Substitutions in a minibinder against a Desulfoluna PilZ domain protein

The starting design is a 63-residue minibinder that lays its second strand alongside a strand of its target, a PilZ domain-containing protein from Desulfoluna. All structures and outcomes here are computed with a model, and none has been measured.

Target sequence: MLDTILVKEDLQAFITCPSCHRVKEQDVSTFMGVECHVKIRCRCSCGHSFHVQLERRQFLRKDVSLPVVCKIEERGYRLSGTVTDLSQSGLRVRLVTSVPLEVGMRVDLSFHLDDRDHSLVEKFGTIRSISDLEVGMAFDSTQHYGKLGLYIEFH

Starting design: NNWRFYMEPEKLLKILEALENEEKGMELFRENFHYEDDDGYYMYPEFTLEEAKKFLREFIKKQ

Backbone model:
């Protein structure tokens, strides 16, 4: 039976031997390539051999359609658009108008979720990609409090 | 930490070249990409030949 183990962001994994149940905390950075998963053969110190699959968290992108205001203090811009996808690591916005933007610009984001309460979200992001009116941004923090965190995880 | 698993480009290229010559290359790959501790705990990635080649090319590119 192949168990799947979630690798932590610091590339540590907790591997449990299915025979003796001892837990090994192991740095698995040497084994993780560009793929988000790798099958590992292990032999525990107790002598039992087994397999595990190591997986790095992939932040699923949810298709959404949420009006957003983007403020870029560096340029004095206040831009309207629509959030078109959303994940724990960031979002994509389709802007109403084209303006001079550059990768690396900091953006103050303000939008409402389409949850029951229309919860307000105010986050900082950094521009990572620009294609015509489509702007990809990474949140400055992937740690989300309140309704945004629940929305991403459970919606 | 495992950041100290830097390998000289010549060594990485020798492993990659060995993988072009099939099964003997996989043994050399495993000699260089495994973990073992003093208690006999041992682990290695179970790559196919093509997966090991892909992994090495990316590893070389990122160093």
């Amino acid at each position: 039976m192949l168990d799947t183990i979630l690798v932590k962001e610091d590339l540590q994994a907790f591997i449990t031997c299915p025979s003796c149940h001892r837990v090994k905390e192991q740095d698995v950075s040497t084994f993780m390539g560009v793929e988000c998963h790798v099958k590992i053969r292990c032999r525990c110190s107790c002598g039992h051999s087994f397999h595990v699959q190591l997986e790095r968290r992939q932040f699923l992108r949810k298709d959404v359609s949420l009006p957003v205001v983007c403020k870029i203090e560096e340029r004095g811009y206040r831009l309207s658009g629509t959030v078109t996808d959303l994940s724990q690591s960031g979002l994509r916005v389709r802007l109403v108008t084209s303006v001079p933007l550059e990768v690396g610009m900091r953006v103050d984001l303000s939008f409402h979720l389409d949850d029951r309460d229309h919860s307000l979200v105010e986050k900082f992001g950094t521009i990572r990609s620009i294609s015509d009116l489509e702007v990809g941004m990474a949140f400055d923090s992937t740690q989300h409090y309140g309704k945004l965190g629940l929305y991403i995880e459970f919606h | 930490n495992n950041w100290r698993f830097y390998m000289e480009p010549e060594k990485l290229l020798k492993i990659l070249e060995a993988l072009e010559n099939e099964e003997k290359g996989m043994e050399l790959f495993r000699e260089n990409f495994h973990y073992e501790d003093d208690d006999g705990y041992y682990m290695y990635p179970e790559f196919t030949l093509e997966e090991a080649k892909k992994f090495l090319r990316e590893f070389i590119k990122k160093q």

Binder residues Y42, Y44 and E46 make backbone hydrogen bonds with target R43, R41 and K39, respectively. Between them, binder M43 reaches target I15, Q26, F31, I40 and C42. At one end of this pairing, binder Y35, D37 and Y41 gather around target K24. At the other, binder P45, F47 and the third helix cover the target surface from F31 to V38. Each variant is built on the best design so far, the incumbent, and compared with it.

With F33N, D37E and E46N in place, the binder appears in the model to underperform the starting design by a wide margin. No reliable pose emerges. Binder F33 had grazed target T30 and F31, D37 had formed a salt bridge with target K24, and E46 had engaged target K39, R41 and H51. Any of these changes could be responsible, and none is kept.

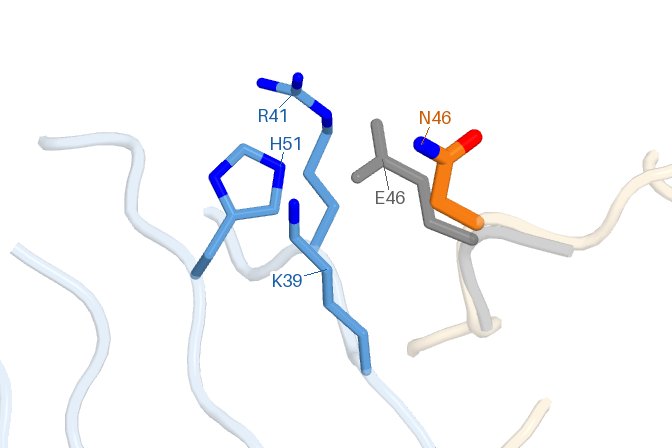
E46N, superposed on the starting pose near target K39, R41 and H51, with the old side chain gray, the new one orange and target residues blue. The close-ups each come from a single predicted structure, whose polar contacts are dashed; the text goes by what most predictions agree on, which may be fewer bonds.

According to the prediction, Y35E, P45K and F55I together make the binder much worse at holding the target. The model cannot place this variant with confidence. The substitutions remove the tyrosine that hydrogen-bonds to target K24 and alter both binder residues lying against target F31. A lysine seems ill suited to that aromatic surface, but its share of the loss is unknown.

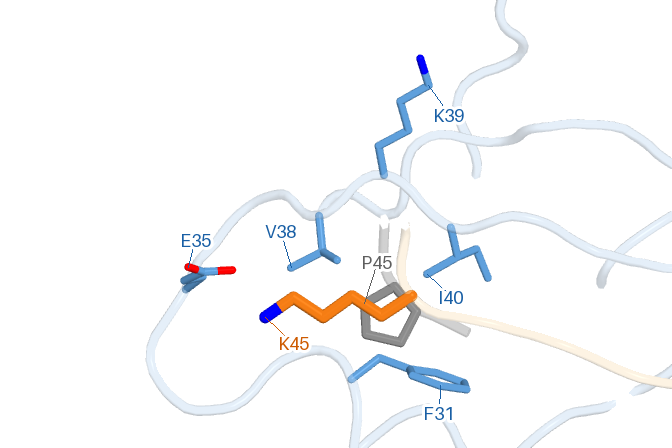
P45K, with target F31, E35, V38, K39 and I40.

Our model estimates that I15E boosts binding. This binder position lies in the first helix, and neither side chain keeps contact with the target. Elsewhere, binder W3 settles against target F31 and I40 and binder F33 against target F31, while binder F5 leaves target T30 and M43 leaves target F31. The effect is presumably indirect, and the contacts do not reveal its cause. This variant becomes the incumbent.

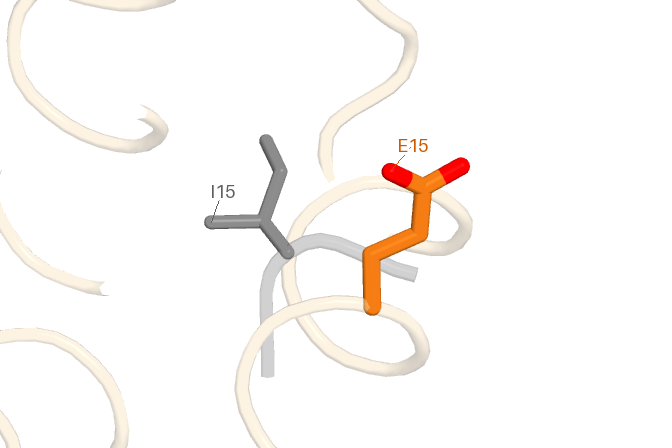
I15E in the superposed binders, with no target residue close enough to draw.

From what the model says, combining D39P, Y44H and F55M likely diminishes binding severely. Binder D39 had paired with target R22, Y44 had lain along target R41 in the strand pairing, and F55 had covered target T30, F31 and V34. With no dependable pose for the variant, these separate disturbances cannot be weighed.

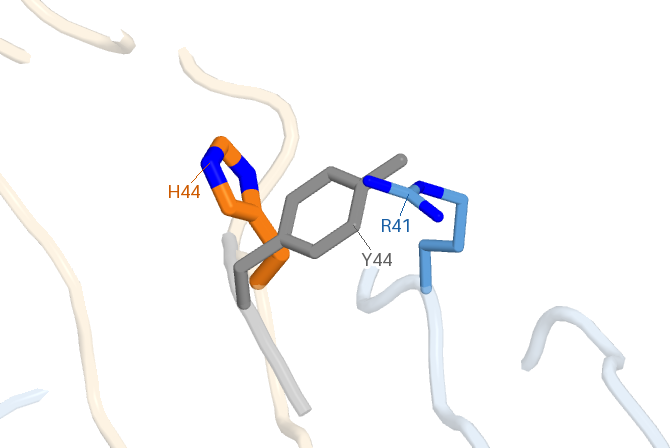
Y44H, beside target R41.

In simulations of the complex, the E58D variant is predicted to bind about as favorably as the incumbent. The glutamate, in the binder's third helix, only brushes target G33 and V34, and the shorter aspartate still brushes G33. So marginal a contact apparently tolerates shortening. The incumbent keeps E58.

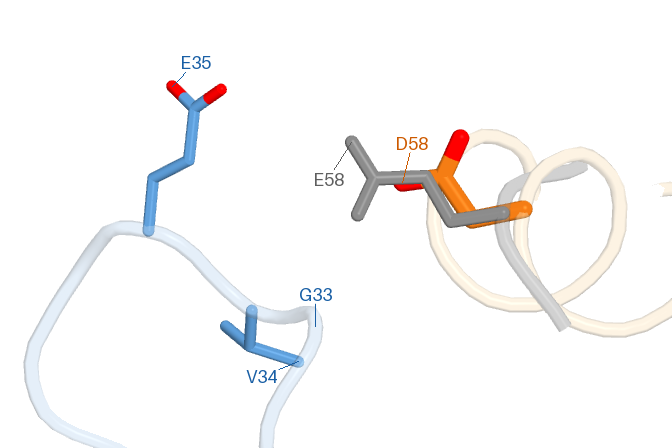
E58D, near target G33, V34 and E35.

With N1S, F33H and Y42L in place, the binder is predicted to fall far short of the incumbent. Its placement becomes uncertain. Binder N1 had been just within reach of target Q26 and D27, F33 had rested on target F31, and Y42 had paired through its backbone with target R43. Leucine favors strands less than tyrosine does, though this variant cannot establish that as the cause.

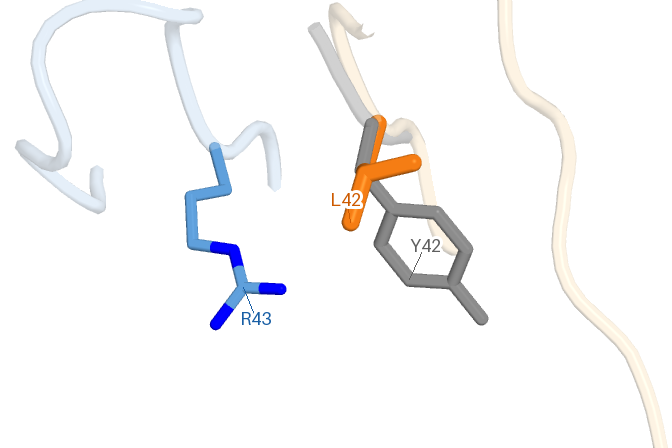
Y42L, beside target R43.

The prediction is that E46D leaves the binder no better or worse at holding the target. The aspartate gives up the salt bridge to target R41 and hydrogen-bonds to target H51, while the backbone bond to target K39 survives. That looks like an even trade around a preserved main-chain interaction, and E46 stays.

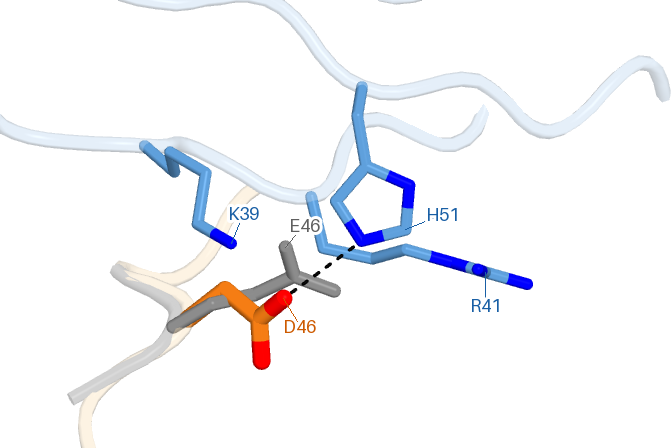
E46D, with target K39, R41 and H51.

By the model's estimate, Y41W strengthens binding. The tyrosine, on the binder's second strand, had lain against target K24 and C44. Tryptophan keeps those contacts and extends to target R43 and F50, so its broader ring probably buries more of this patch. Binder W3 also gains contact with target T30 and a hydrogen bond to the backbone of target D27, although binder D39 loses its bridge to target R22. The incumbent now carries I15E and Y41W.

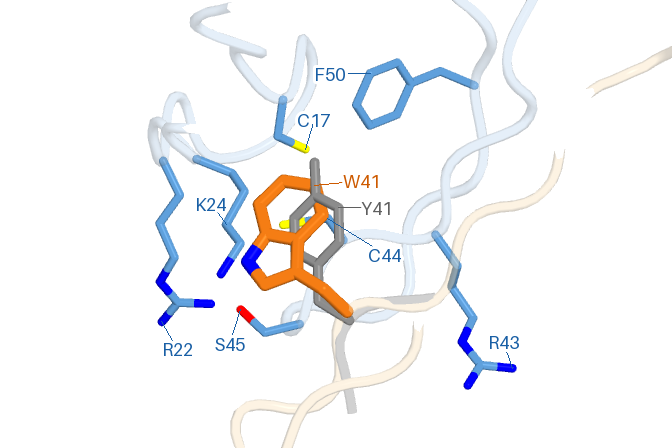
Y41W, among target C17, R22, K24, R43, C44, S45 and F50.

Going by the model, W41Q likely weakens binding drastically. Glutamine hydrogen-bonds to target K24 but loses target R43, C44 and F50, and binder Y35 loses its own bond to that lysine. Taken with the tyrosine, this suggests that the site rewards broad aromatic coverage, for which a polar contact is poor compensation.

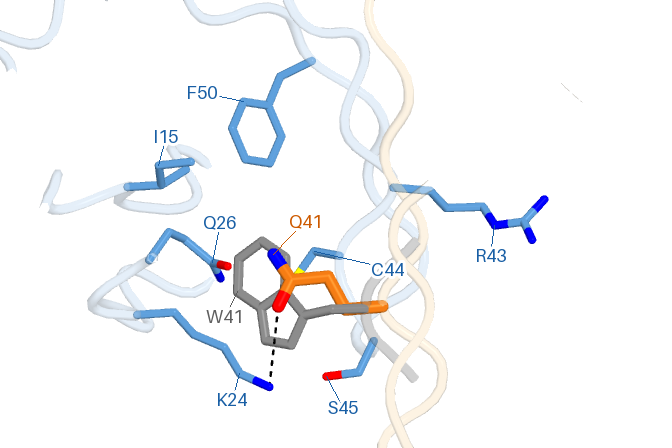
W41Q, with nearby target residues including K24, R43, C44 and F50.

The variant with Y42I, E51Q and E58I is predicted to bind less favorably than the incumbent. Binder I42 keeps the backbone bond to target R43 but no longer lies against that residue. Binder Q51 gains a hydrogen bond to target E35, and I58 meets target V34. Meanwhile binder R30 comes close to the similarly charged target R41, and binder Y35 loses its bond to target K24. The new contacts evidently fall short, but no single substitution can be blamed.

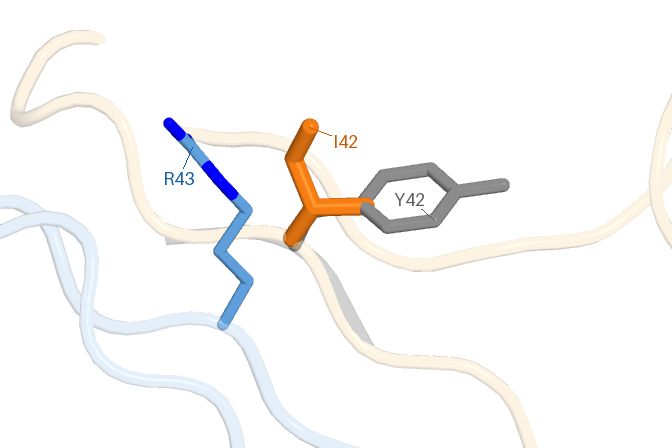
Y42I, beside target R43.

With D39E in place, the modelled binder appears to match the incumbent. The aspartate in this binder loop only skims target S45, whereas the longer glutamate forms a salt bridge with target K24. That lysine already has binder D37 as a partner, which may be why another acid adds little. D39 is retained.

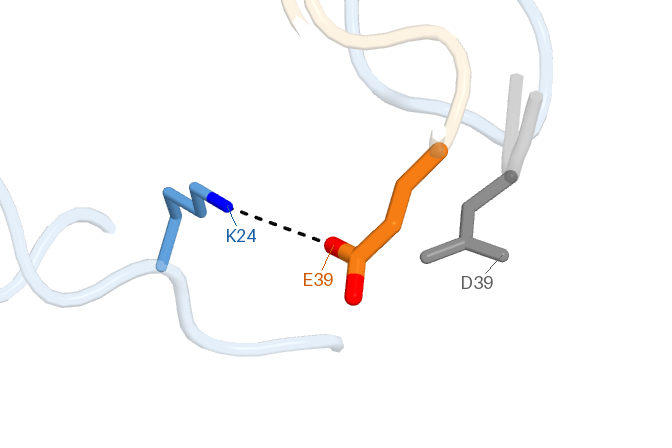
D39E, near target K24.

According to the prediction, F33H alone makes little difference to the binder's hold. Histidine gives up the contact with target F31, while binder N1 picks up hydrogen bonds to target Q26 and the backbone of target E25. Either these changes offset each other or both matter little. F33H is not adopted, but it now seems unlikely to explain by itself the earlier collapse with N1S and Y42L.

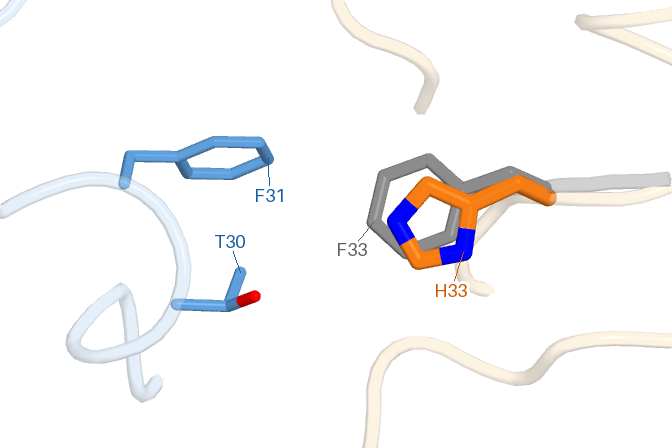
F33H, with target T30 and F31.

Our model estimates that D37P diminishes binding. Proline removes the salt bridge from the binder's first strand to target K24 and, lacking a backbone NH, may also disturb the hairpin. Binder W41 loses contact with target R43, and M43 with target I15. Binder D39 takes up a bridge to the lysine, apparently without making good the loss.

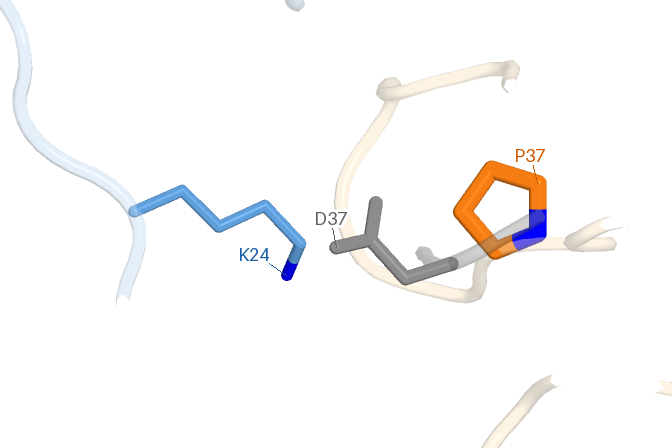
D37P, near target K24.

From what the model says, E51N likely reduces binding. Neither side chain at this position in the binder's third helix holds a persistent target contact, so there is no local explanation. Asparagine is a poorer helix former and might shift the fold. Farther away, binder W3 loses its contacts with target D27 and T30, and binder Y35 its bond to target K24.

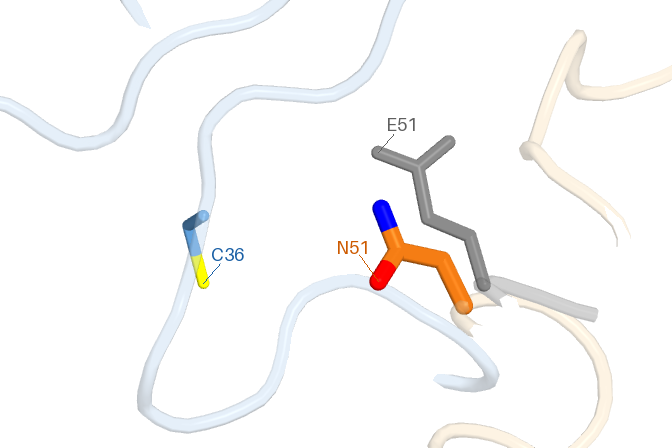
E51N, near target C36.

In simulations, the M43V variant is predicted to bind far less favorably than the incumbent. Methionine stretches from the middle of the binder's pairing strand to target I15, K24, Q26, I40 and C42. Valine reaches only I40 and C42, and binder W3 also comes away from target I40 and T30. Although valine suits a strand, it is probably too short to fill this largely hydrophobic site.

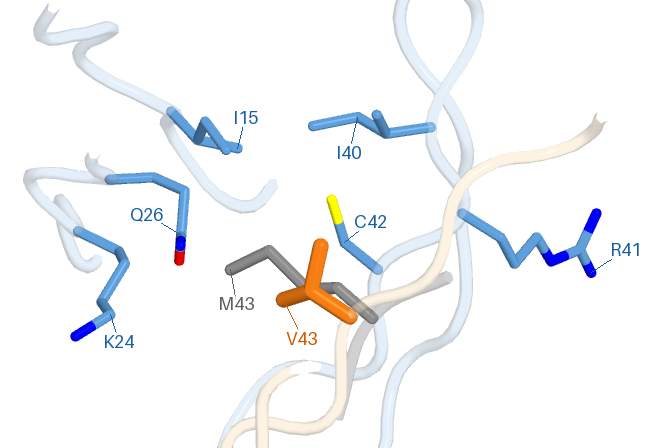
M43V, among target I15, K24, Q26, I40, R41 and C42.

With K54E in place, the binder is expected to perform about as well as the incumbent. The charge reversal in the third helix removes the salt bridge to target E35, while binder F47 and E51 gain contact with target C36. The bridge seems dispensable, perhaps because water competes for it or the new contacts compensate. The incumbent keeps K54.

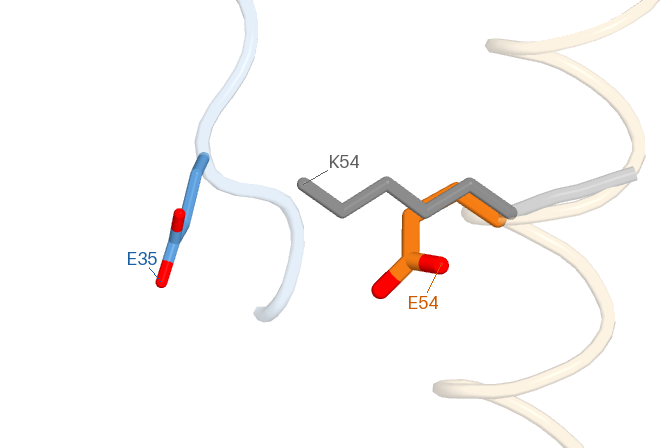
K54E, near target E35.

According to the prediction, F33Y, L49Q and K62E together make the binder better at holding the target. Binder Y33 keeps the ring against target F31 and adds a hydrogen bond to target T30. Position 49 of the binder has no lasting target contact before or after, and position 62 loses a glancing one with target G33. Binder N1 gains bonds to target E25 and Q26, as it did with F33H without a net benefit. The tyrosine hydroxyl is a plausible contributor, but its effect is not isolated. All three substitutions enter the incumbent.

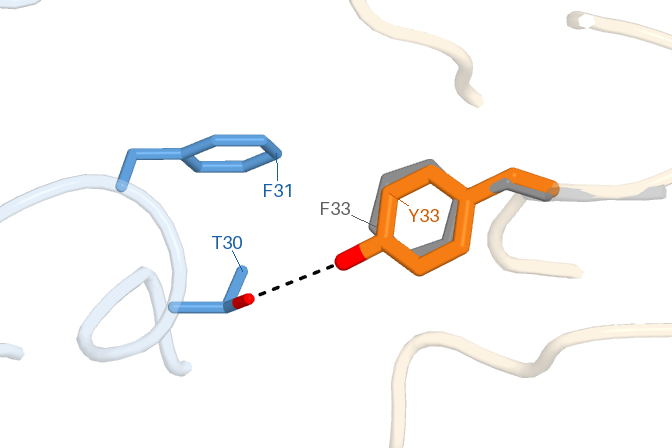
F33Y, with target T30 and F31.

The model estimates that F55L lowers affinity. Leucine, projecting from the binder's third helix, still meets target F31 and V34 and even adds T30, so lost local contacts are not the explanation. A flat ring may fit target F31 better, or the binder may shift, since its N1 loses the bonds to target E25 and Q26. F55 stays.

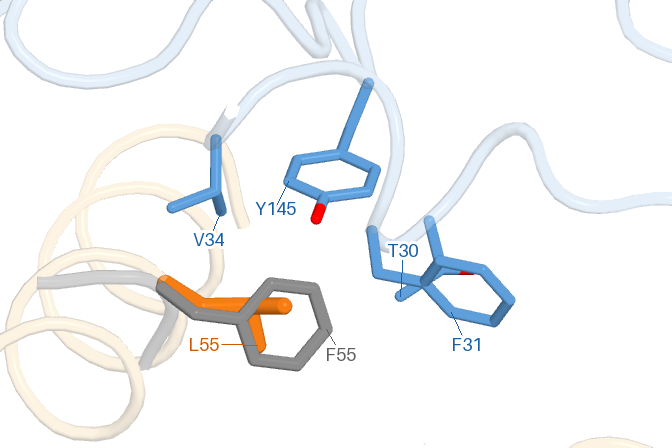
F55L in the superposed binders, with target T30, F31, V34 and Y145.

Judging from the model, F47L likely diminishes binding. The phenylalanine, in the loop after the binder's pairing strand, spans target F31, V34 and V38. Leucine maintains none of these contacts, and binder E51 slips away from target C36. Hydrophobicity alone seems insufficient here without the reach of the ring, and the incumbent is unchanged.

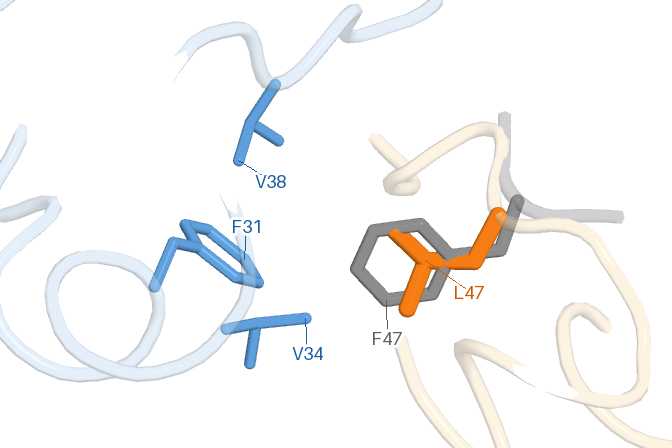
F47L, with target F31, V34 and V38.

The best design overall carries I15E, F33Y, Y41W, L49Q and K62E. It is predicted to bind far better than the starting design, with a confidently modelled interface.

Final design: NNWRFYMEPEKLLKELEALENEEKGMELFRENYHYEDDDGWYMYPEFTQEEAKKFLREFIKEQ

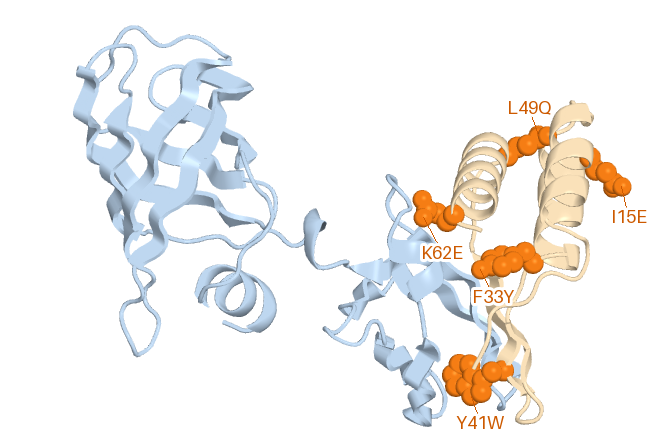
The final complex, with the target pale blue, the binder pale orange and side chains that differ from the start shown as orange spheres.

For this target, the predictions favor a strand paired through binder positions 42, 44 and 46 with target R43, R41 and K39, supported by large side chains. They favor tryptophan at binder position 41 against target K24, R43, C44 and F50, and the long methionine at 43 reaching from target I40 toward I15. Phenylalanine is preferred to leucine at binder positions 47 and 55, over target F31 and V34. Binder W3 and Y33 add aromatic cover around target T30 and F31, though neither has its contribution isolated.

Among polar residues, the predictions support keeping binder D37 opposite target K24, with Y35 alongside, and keeping E51. Glutamate is also favored over isoleucine at binder position 15, away from the interface. Either acid serves at binder positions 39, 46 and 58, and the bridge to target E35 appears optional. The changes to avoid, on these predictions, are smaller side chains at binder positions 41, 43, 47 and 55, proline at 37 and asparagine at 51. An extra hydrogen bond or salt bridge should not be expected to make up for lost hydrophobic coverage.